# Refining a minibinder against a bacterial amidohydrolase

The surface covered on this bacterial amidohydrolase was a stretch of loops and helices in which tryptophans, prolines and other nonpolar residues lay among charged ones. A 75-residue minibinder met it with a helix and four strands. Every structure and binding outcome here was computed, and none was tested by experiment.

Target sequence: MLPRITRRHAMATLAAGAASADLSAQTKKYRIIDPHVHVWKKDAQFPWAKETTRPPETDATPEMLLELMKANGVEKTVIIQVIHYRWDNSYLASVLKQYPQYFKGVARVNPEKSDAPDDLSRLVQEQGFKGVRISPAGNAAGDWFRGPLMPPLWKRCQDLKVPMTVLAPVTRMPDAANLIEKYPDLTVVIDHQADSPLDKPAELEKLIALKRYPKVFVKVSHTWSLSKEEYPFRDAQAQVKRLYDAFGPKQLMWGTDWPVCLPHTTYARTLAMVRDEMTFLNEEDKSWMLSKTVERVWPFA

Starting binder: MLEEEVLELAKKFAKRFAKNNDLKFVFQFNDDDSDFSSSDYVFVFKDKEGDLITLVIRYFDDGKIKARVYRENLK

Structure prediction before any mutation:
Amino acid sequence: MLPRITRRHAMATLAAGAASADLSAQTKKYRIIDPHVHVWKKDAQFPWAKETTRPPETDATPEMLLELMKANGVEKTVIIQVIHYRWDNSYLASVLKQYPQYFKGVARVNPEKSDAPDDLSRLVQEQGFKGVRISPAGNAAGDWFRGPLMPPLWKRCQDLKVPMTVLAPVTRMPDAANLIEKYPDLTVVIDHQADSPLDKPAELEKLIALKRYPKVFVKVSHTWSLSKEEYPFRDAQAQVKRLYDAFGPKQLMWGTDWPVCLPHTTYARTLAMVRDEMTFLNEEDKSWMLSKTVERVWPFA
Amino acid sequence: MLEEEVLELAKKFAKRFAKNNDLKFVFQFNDDDSDFSSSDYVFVFKDKEGDLITLVIRYFDDGKIKARVYRENLK
């Protein structure tokens, strides 16, 4: 086994001290498929949404992403529409058309518009999107989880047979559960552990309650931003252990959240958290959390 | 606030850092949506070996500044 990341990693990460015997490269035992990345391009053809007051000044491109994937043995990636564009999915659509062998895409629609279900149908059926992400967009007519526009959108997503990913705080998991129960055939992915804060450990029970729904999955990303410690974020690993014990590896998946992870960590370290640093996972668990679970939600050839 | 001033200071620091370490700029973004207590200004470079070097300048609401450097080998 390759050495785990240590203080020496910071100074000599790149030493292939292993006897080349096992060769500097590991024999890959399973696919690695990243379910959560963002890309963007500063280009007038793809304008930022008017609500984006601090747009990125430079690009995060699929070509940069492909270099990172190659260097880390990541075979496929699900790209999530970044908030900076909101409901204009045209840049991501162009990326999916250019690199269909590497990427699947998850779109955004405006959950506060009554025609969002029709928008979703067009994105899935005409532009090849394989899911939709919802996140808080404000409260135009009341709470959007409880509002009258959510059931039609969730029903359309179920009918289209694509997953819905949910970015919402852990306190909203009971509201998500009400919708999940109404649409039991919909695959739902809870992003980033619902950003459940480590200093409120009782709140995680609201997310754990969703384990009873077999089509609910959780991305265990954001250990790096939830943690108050340095890599490998042992405090945040304890929370992932609780999720692992509750859900099992077949309902959990990793994700890099590249490039949004970069304030706290590197692309390689987001992978290493699951592959190397979570010692409570056996090799079969890693095969699920790094690929097989992702493929239950987004099949790749 | 001083967001534009902090960004310009961060850019000046990043330019000097790149020059002093012979780095080629790749991309930059700001991450200030994560909490109210700090803002992150992220600069990514490549060195002559092709490795990624990430400079994070974290500006706190109380005026403190921290910098971190990450290296990521692409070989």

Each variant was made from the best design so far, the baseline, and compared with it. All mutations were in the binder.

## Strand 4 and the salt bridges

The first variant was Q28Y/L52V/E72K/L74H. Binder Q28 had a backbone hydrogen bond to target T58, L52 and L74 leaned on target L68, and E72 hydrogen-bonded to the backbone of target Y267 and A268. Predicted affinity fell sharply, and no reliable pose emerged. Backbone NH groups suit a carboxylate and not a lysine, so E72K was a plausible cause, though not an isolated one.

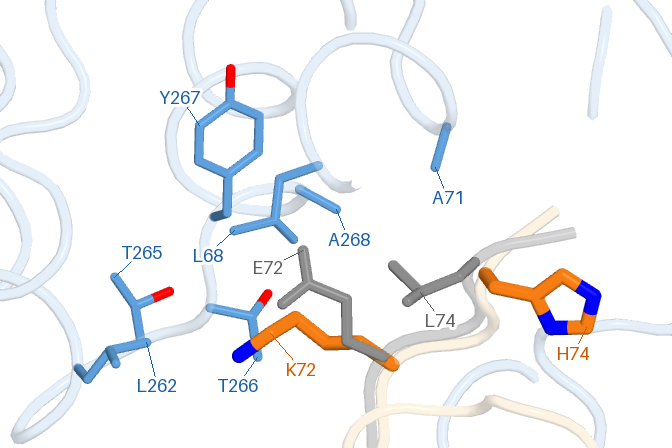
E72K and L74H overlaid on the baseline pose near target L68, A71, Y267 and A268, with old side chains gray, new ones orange and target residues blue. Each close-up shows one of several predicted models, with close polar atoms joined by dashes; the text counts only contacts that most of the models share.

D35L/Y70F/E72Q changed binder D35, which had no lasting contact, E72 again, and Y70, which lay against target H264 and T266 and hydrogen-bonded to the H264 backbone. This variant was predicted to bind far worse and could not be placed with confidence. Glutamine keeps glutamate's shape without its charge, which may have mattered, but the other mutations clouded that reading.

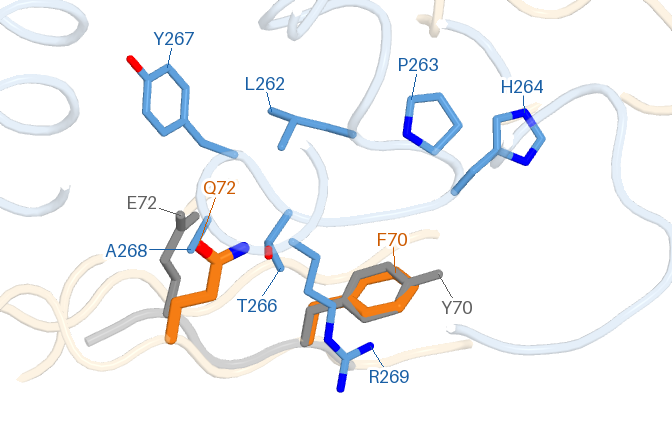
E72Q and Y70F overlaid on the baseline pose beside target H264, T266, Y267 and A268.

In K11Y/D32L/R68S, the three original residues had formed salt bridges with target E57, R54 and E230, respectively. The calculation disfavored the variant and left its pose uncertain. Losing these charge pairs together probably hurt, although their separate worth was unknown.

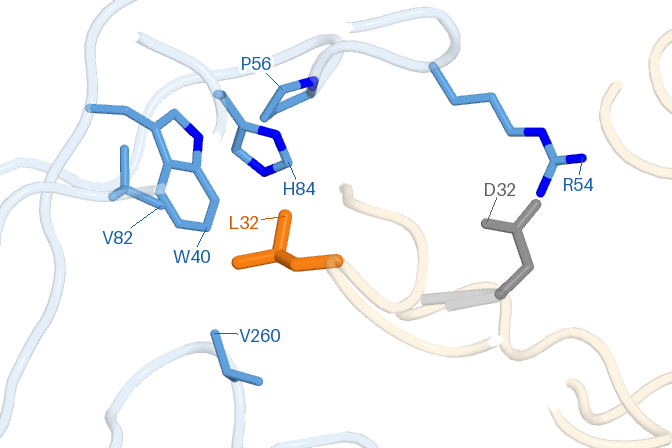
D32L overlaid on the baseline pose near target W40, R54 and V260.

N30I/D33N/Y70F paired removal of the Y70 hydroxyl with changes at binder N30 and D33, neither in steady contact with the target. Predicted affinity rose greatly, making this the new baseline. In a shifted pose, I30 rested on target R54, N33 grazed target H264, and F70 lay against target H264, T265 and T266, while a few contacts with target L262 and P263 disappeared. Isoleucine may have suited arginine's aliphatic stem, but no mutation could take sole credit. The tyrosine's hydrogen bond was evidently dispensable.

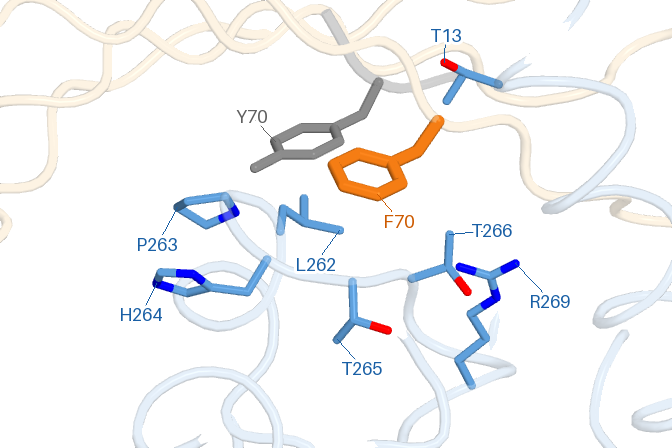
Y70F beside target H264, T265 and T266.

## The nonpolar patch under strand 1

Next came L9F/K11E/F27T/R71E. Binder F27 had covered target D59, A60, M64, W258 and P259, K11 had paired with target E57, R71 had brushed target T266, and L9 had no stable contact. The mutations were predicted to weaken binding severely. T27 hydrogen-bonded to target T58 and D59 but left W258 and P259, and E11 lost the salt bridge. Binder E71 and D47 gained bridges to target R7, yet the new polar contacts apparently could not make up for the losses.

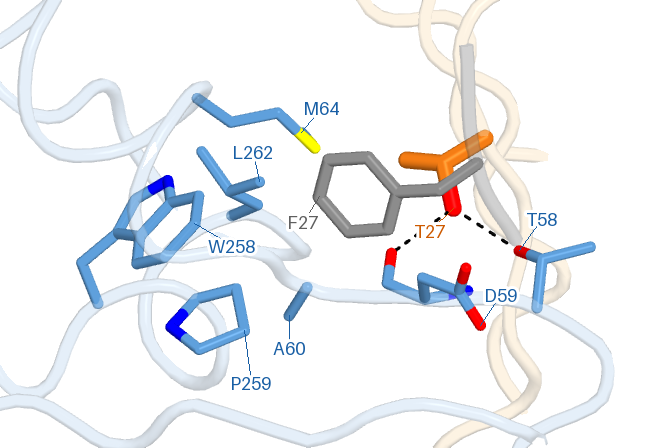
F27T among target T58, D59, M64, W258 and P259.

F13W/F27M/D31L/L74V offered the same patch a methionine. Of the other binder residues, F13 had touched target L2, D31 had skimmed target V260 and P263, and L74 had rested on target L68. Predicted affinity was essentially unchanged, so the baseline stayed. M27 reached only target A60 and P259 and V74 loosened its contact, while W13 kept its partner and L31 settled onto V260 and P263. Gains and losses may have cancelled.

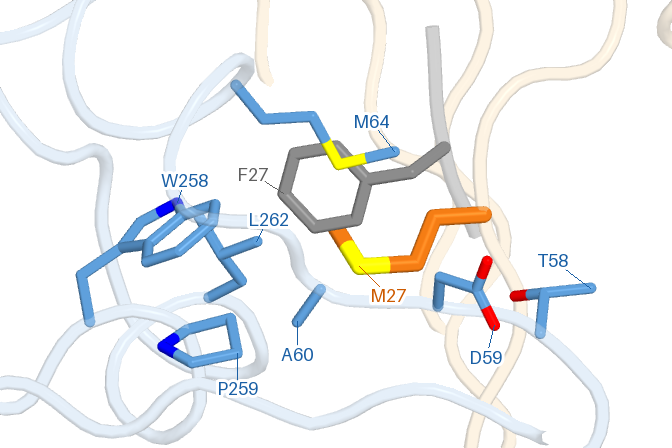
F27M near target A60, M64, W258 and P259.

Both mutations in D40E/L74F enlarged a side chain, one lying on target P263 and the other on target L68. The result was a large decrease in predicted affinity, with no dependable pose. Crowding at either site was possible but could not be confirmed.

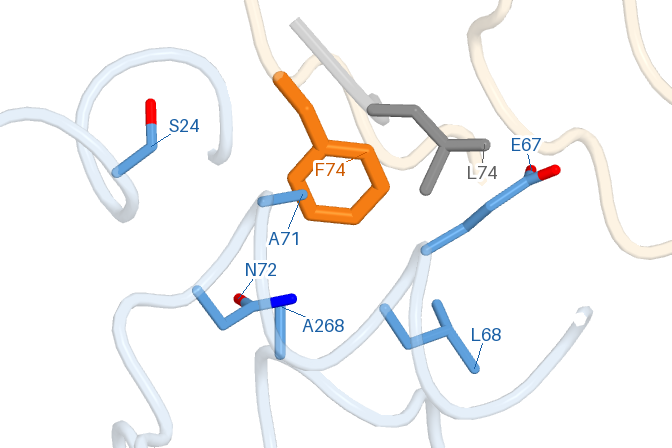
L74F near target E67, L68 and A71.

E3I/F29W/T54I altered binder F29, which nestled among target W40, P259, V260 and L262, along with E3 and T54, which lightly touched target R54 and L262, respectively. The calculation strongly disfavored it and found no convincing placement. Tryptophan may have been too large for the phenylalanine's niche, though it was never tried alone.

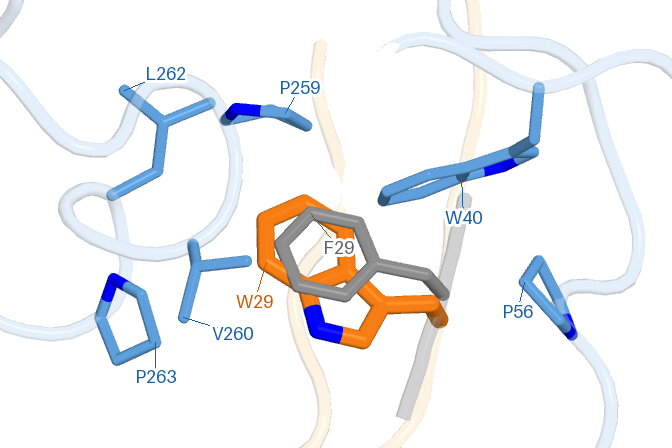
F29W among target W40, P259, V260 and L262.

## The central strands and their neighbors

In F13M/D40T/Y41L/K46R, binder F13 had touched target L2, D40 had lain on target P263, K46 had paired with target E67, and Y41 had no steady partner. The variant was predicted to bind about as well as the baseline and was not kept. T40 and R46 preserved the old contacts, while M13 and L41 made no persistent ones. Position 40 therefore seemed not to need a charge, and either basic residue served at 46.

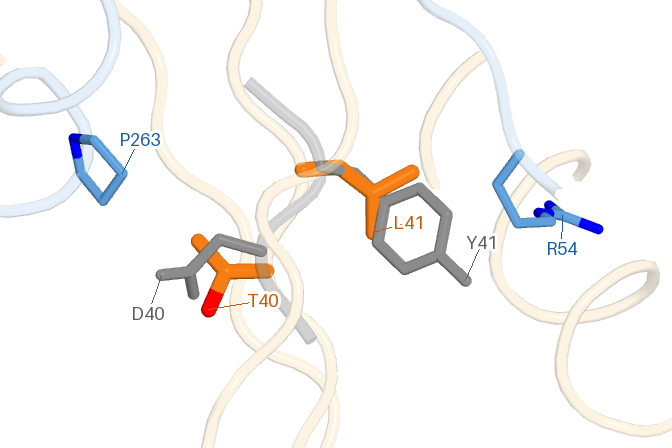
D40T and Y41L with target R54 and P263.

F17Q/F70N/E72Q replaced binder F17, which had no regular target contact, the F70 ring on target H264 to T266, and the E72 carboxylate at the target backbone. Predicted affinity dropped steeply, and the pose was unresolved. All three variants that changed E72 had now fared this way, suggesting a need for its charge, although losing either ring could also have contributed here.

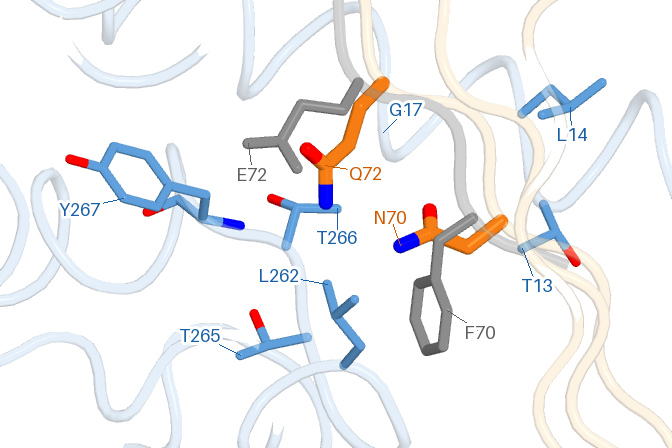
E72Q and F70N overlaid on the baseline pose near target T265, T266 and Y267.

## Helix 1 and the adjoining sheet

K11Q/I30V neutralized the lysine paired with target E57 and shortened the isoleucine on target R54. It was predicted to bind better and became the baseline. Q11 had no lasting contact, and V30 only grazed R54 and E57. Elsewhere, binder Q28 came to rest on E57, Y41 hydrogen-bonded to R54, and E72 packed against target A268. The benefit may have come from these neighbors settling in, and the K11 salt bridge was not required.

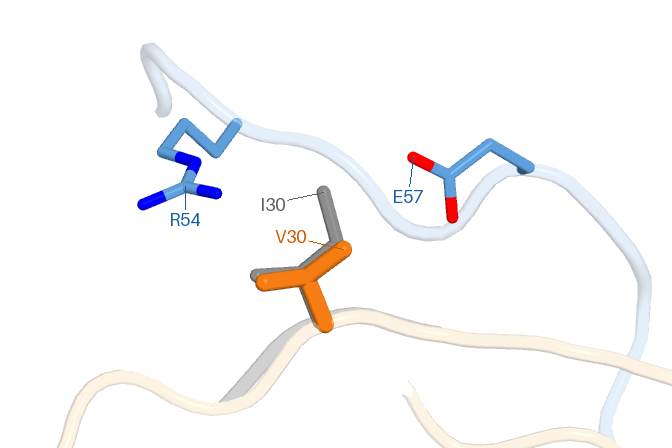
I30V beside target R54 and E57.

L7S/V56A/F70W shrank binder L7, on target E57, and V56, on target P263, while enlarging the ring at 70. Predicted affinity decreased. The pose moved, S7 lost contact, and E72 no longer packed on target A268. A56 still touched P263, and W70 kept the ring's partners while adding a hydrogen bond to the backbone of target L262. Reduced packing by the smaller residues may have outweighed that bond, or the larger ring may have displaced the binder.

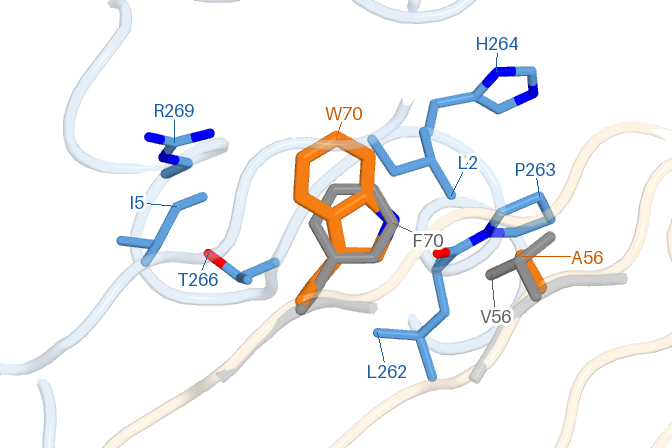
F70W and V56A near target L262, P263, H264 and T266.

E3D/V26A/F27I/T54P shortened binder E3, now bridged to target R54, and V26, which sat on target M64. It also replaced the F27 ring and T54, which just reached target L262. Binding was predicted to weaken greatly, with no trustworthy pose. Proline lacks the backbone NH used in strand pairing, so a disturbed sheet was as plausible as lost packing.

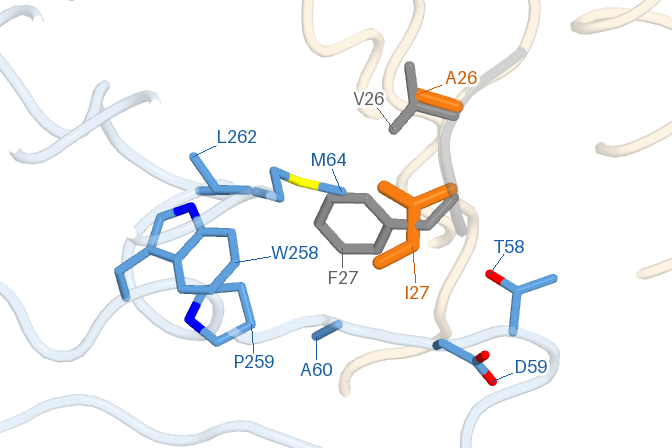
F27I and V26A overlaid on the baseline pose near target M64, W258 and P259.

F27H/V56I put a polar ring where F27 had covered the patch around target W258 and lengthened the valine on target P263. This pair was heavily disfavored by the calculation, and its placement remained unclear. Histidine probably suited the nonpolar patch poorly, consistent with the threonine variant, though isoleucine might also have crowded P263.

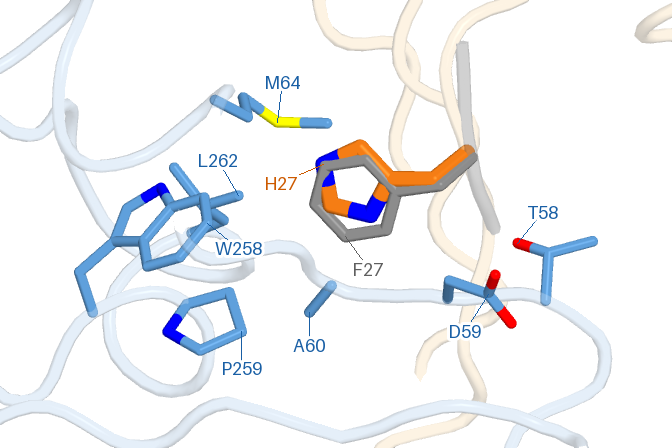
F27H overlaid on the baseline pose among target A60, M64, W258 and P259.

L7K/D31I/D35L/K46R changed binder L7, on target E57, and K46, paired with target E67, plus two aspartates: D31, at the edge of target V260 and P263, and the unengaged D35. Predicted affinity increased, and the variant became the baseline. The pose shifted as K7 formed a salt bridge with E57, I31 packed on V260, L35 reached target L226, and R46 kept its bridge. Binder L52 moved from target L68 to M64, and the Y41 hydrogen bond and E72 packing on A268 were lost. Matching charge to charge and nonpolar to nonpolar probably helped, though the shares could not be separated.

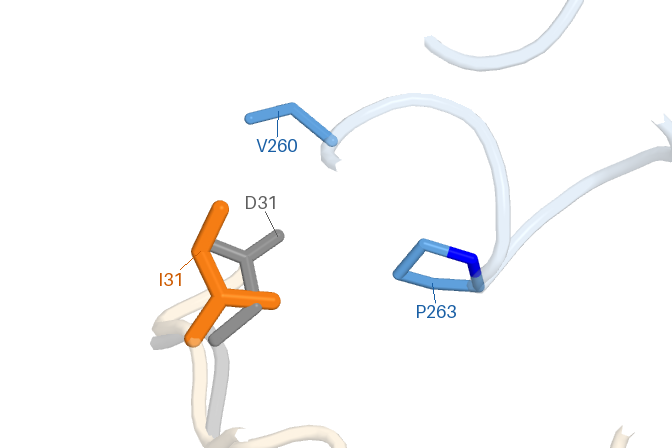
D31I beside target V260 and P263.

## The interface as a whole

That last variant was the best overall, with a confidently modelled interface and far better predicted binding than the start. It carried L7K/K11Q/N30V/D31I/D33N/D35L/K46R/Y70F.

Final binder: MLEEEVKELAQKFAKRFAKNNDLKFVFQFVIDNSLFSSSDYVFVFRDKEGDLITLVIRYFDDGKIKARVFRENLK

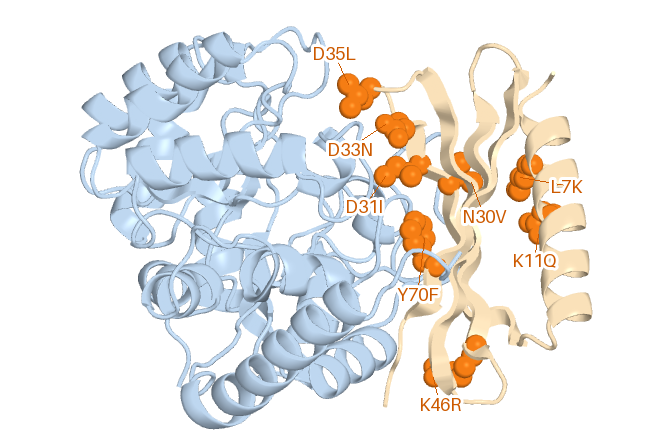
The final complex, with the target pale blue, the binder pale orange and side chains that differ from the start as orange spheres.

The predictions favored a nonpolar center: binder F27 on target W258 and P259, F29 among target W40, P259 and L262, V56 on target P263, and F70 along target H264 to T266. Methionine was tolerated at 27 in one combination, and the best design extended this surface with aliphatic residues at 31 and 35, facing target V260 and L226.

Around that center, they favored keeping binder E72 at the backbone of target Y267 and A268. The best design also set acidic residues at 3 and 32 against target R54, and basic residues at 7, 46 and 68 against target E57, E67 and E230.

The predictions argued against losing the charge at 72, polar residues at 27, tryptophan at 29 or 70, a proline within a strand, and removing several salt bridges at once. Because mutations always came in groups, each of these preferences remained an inference.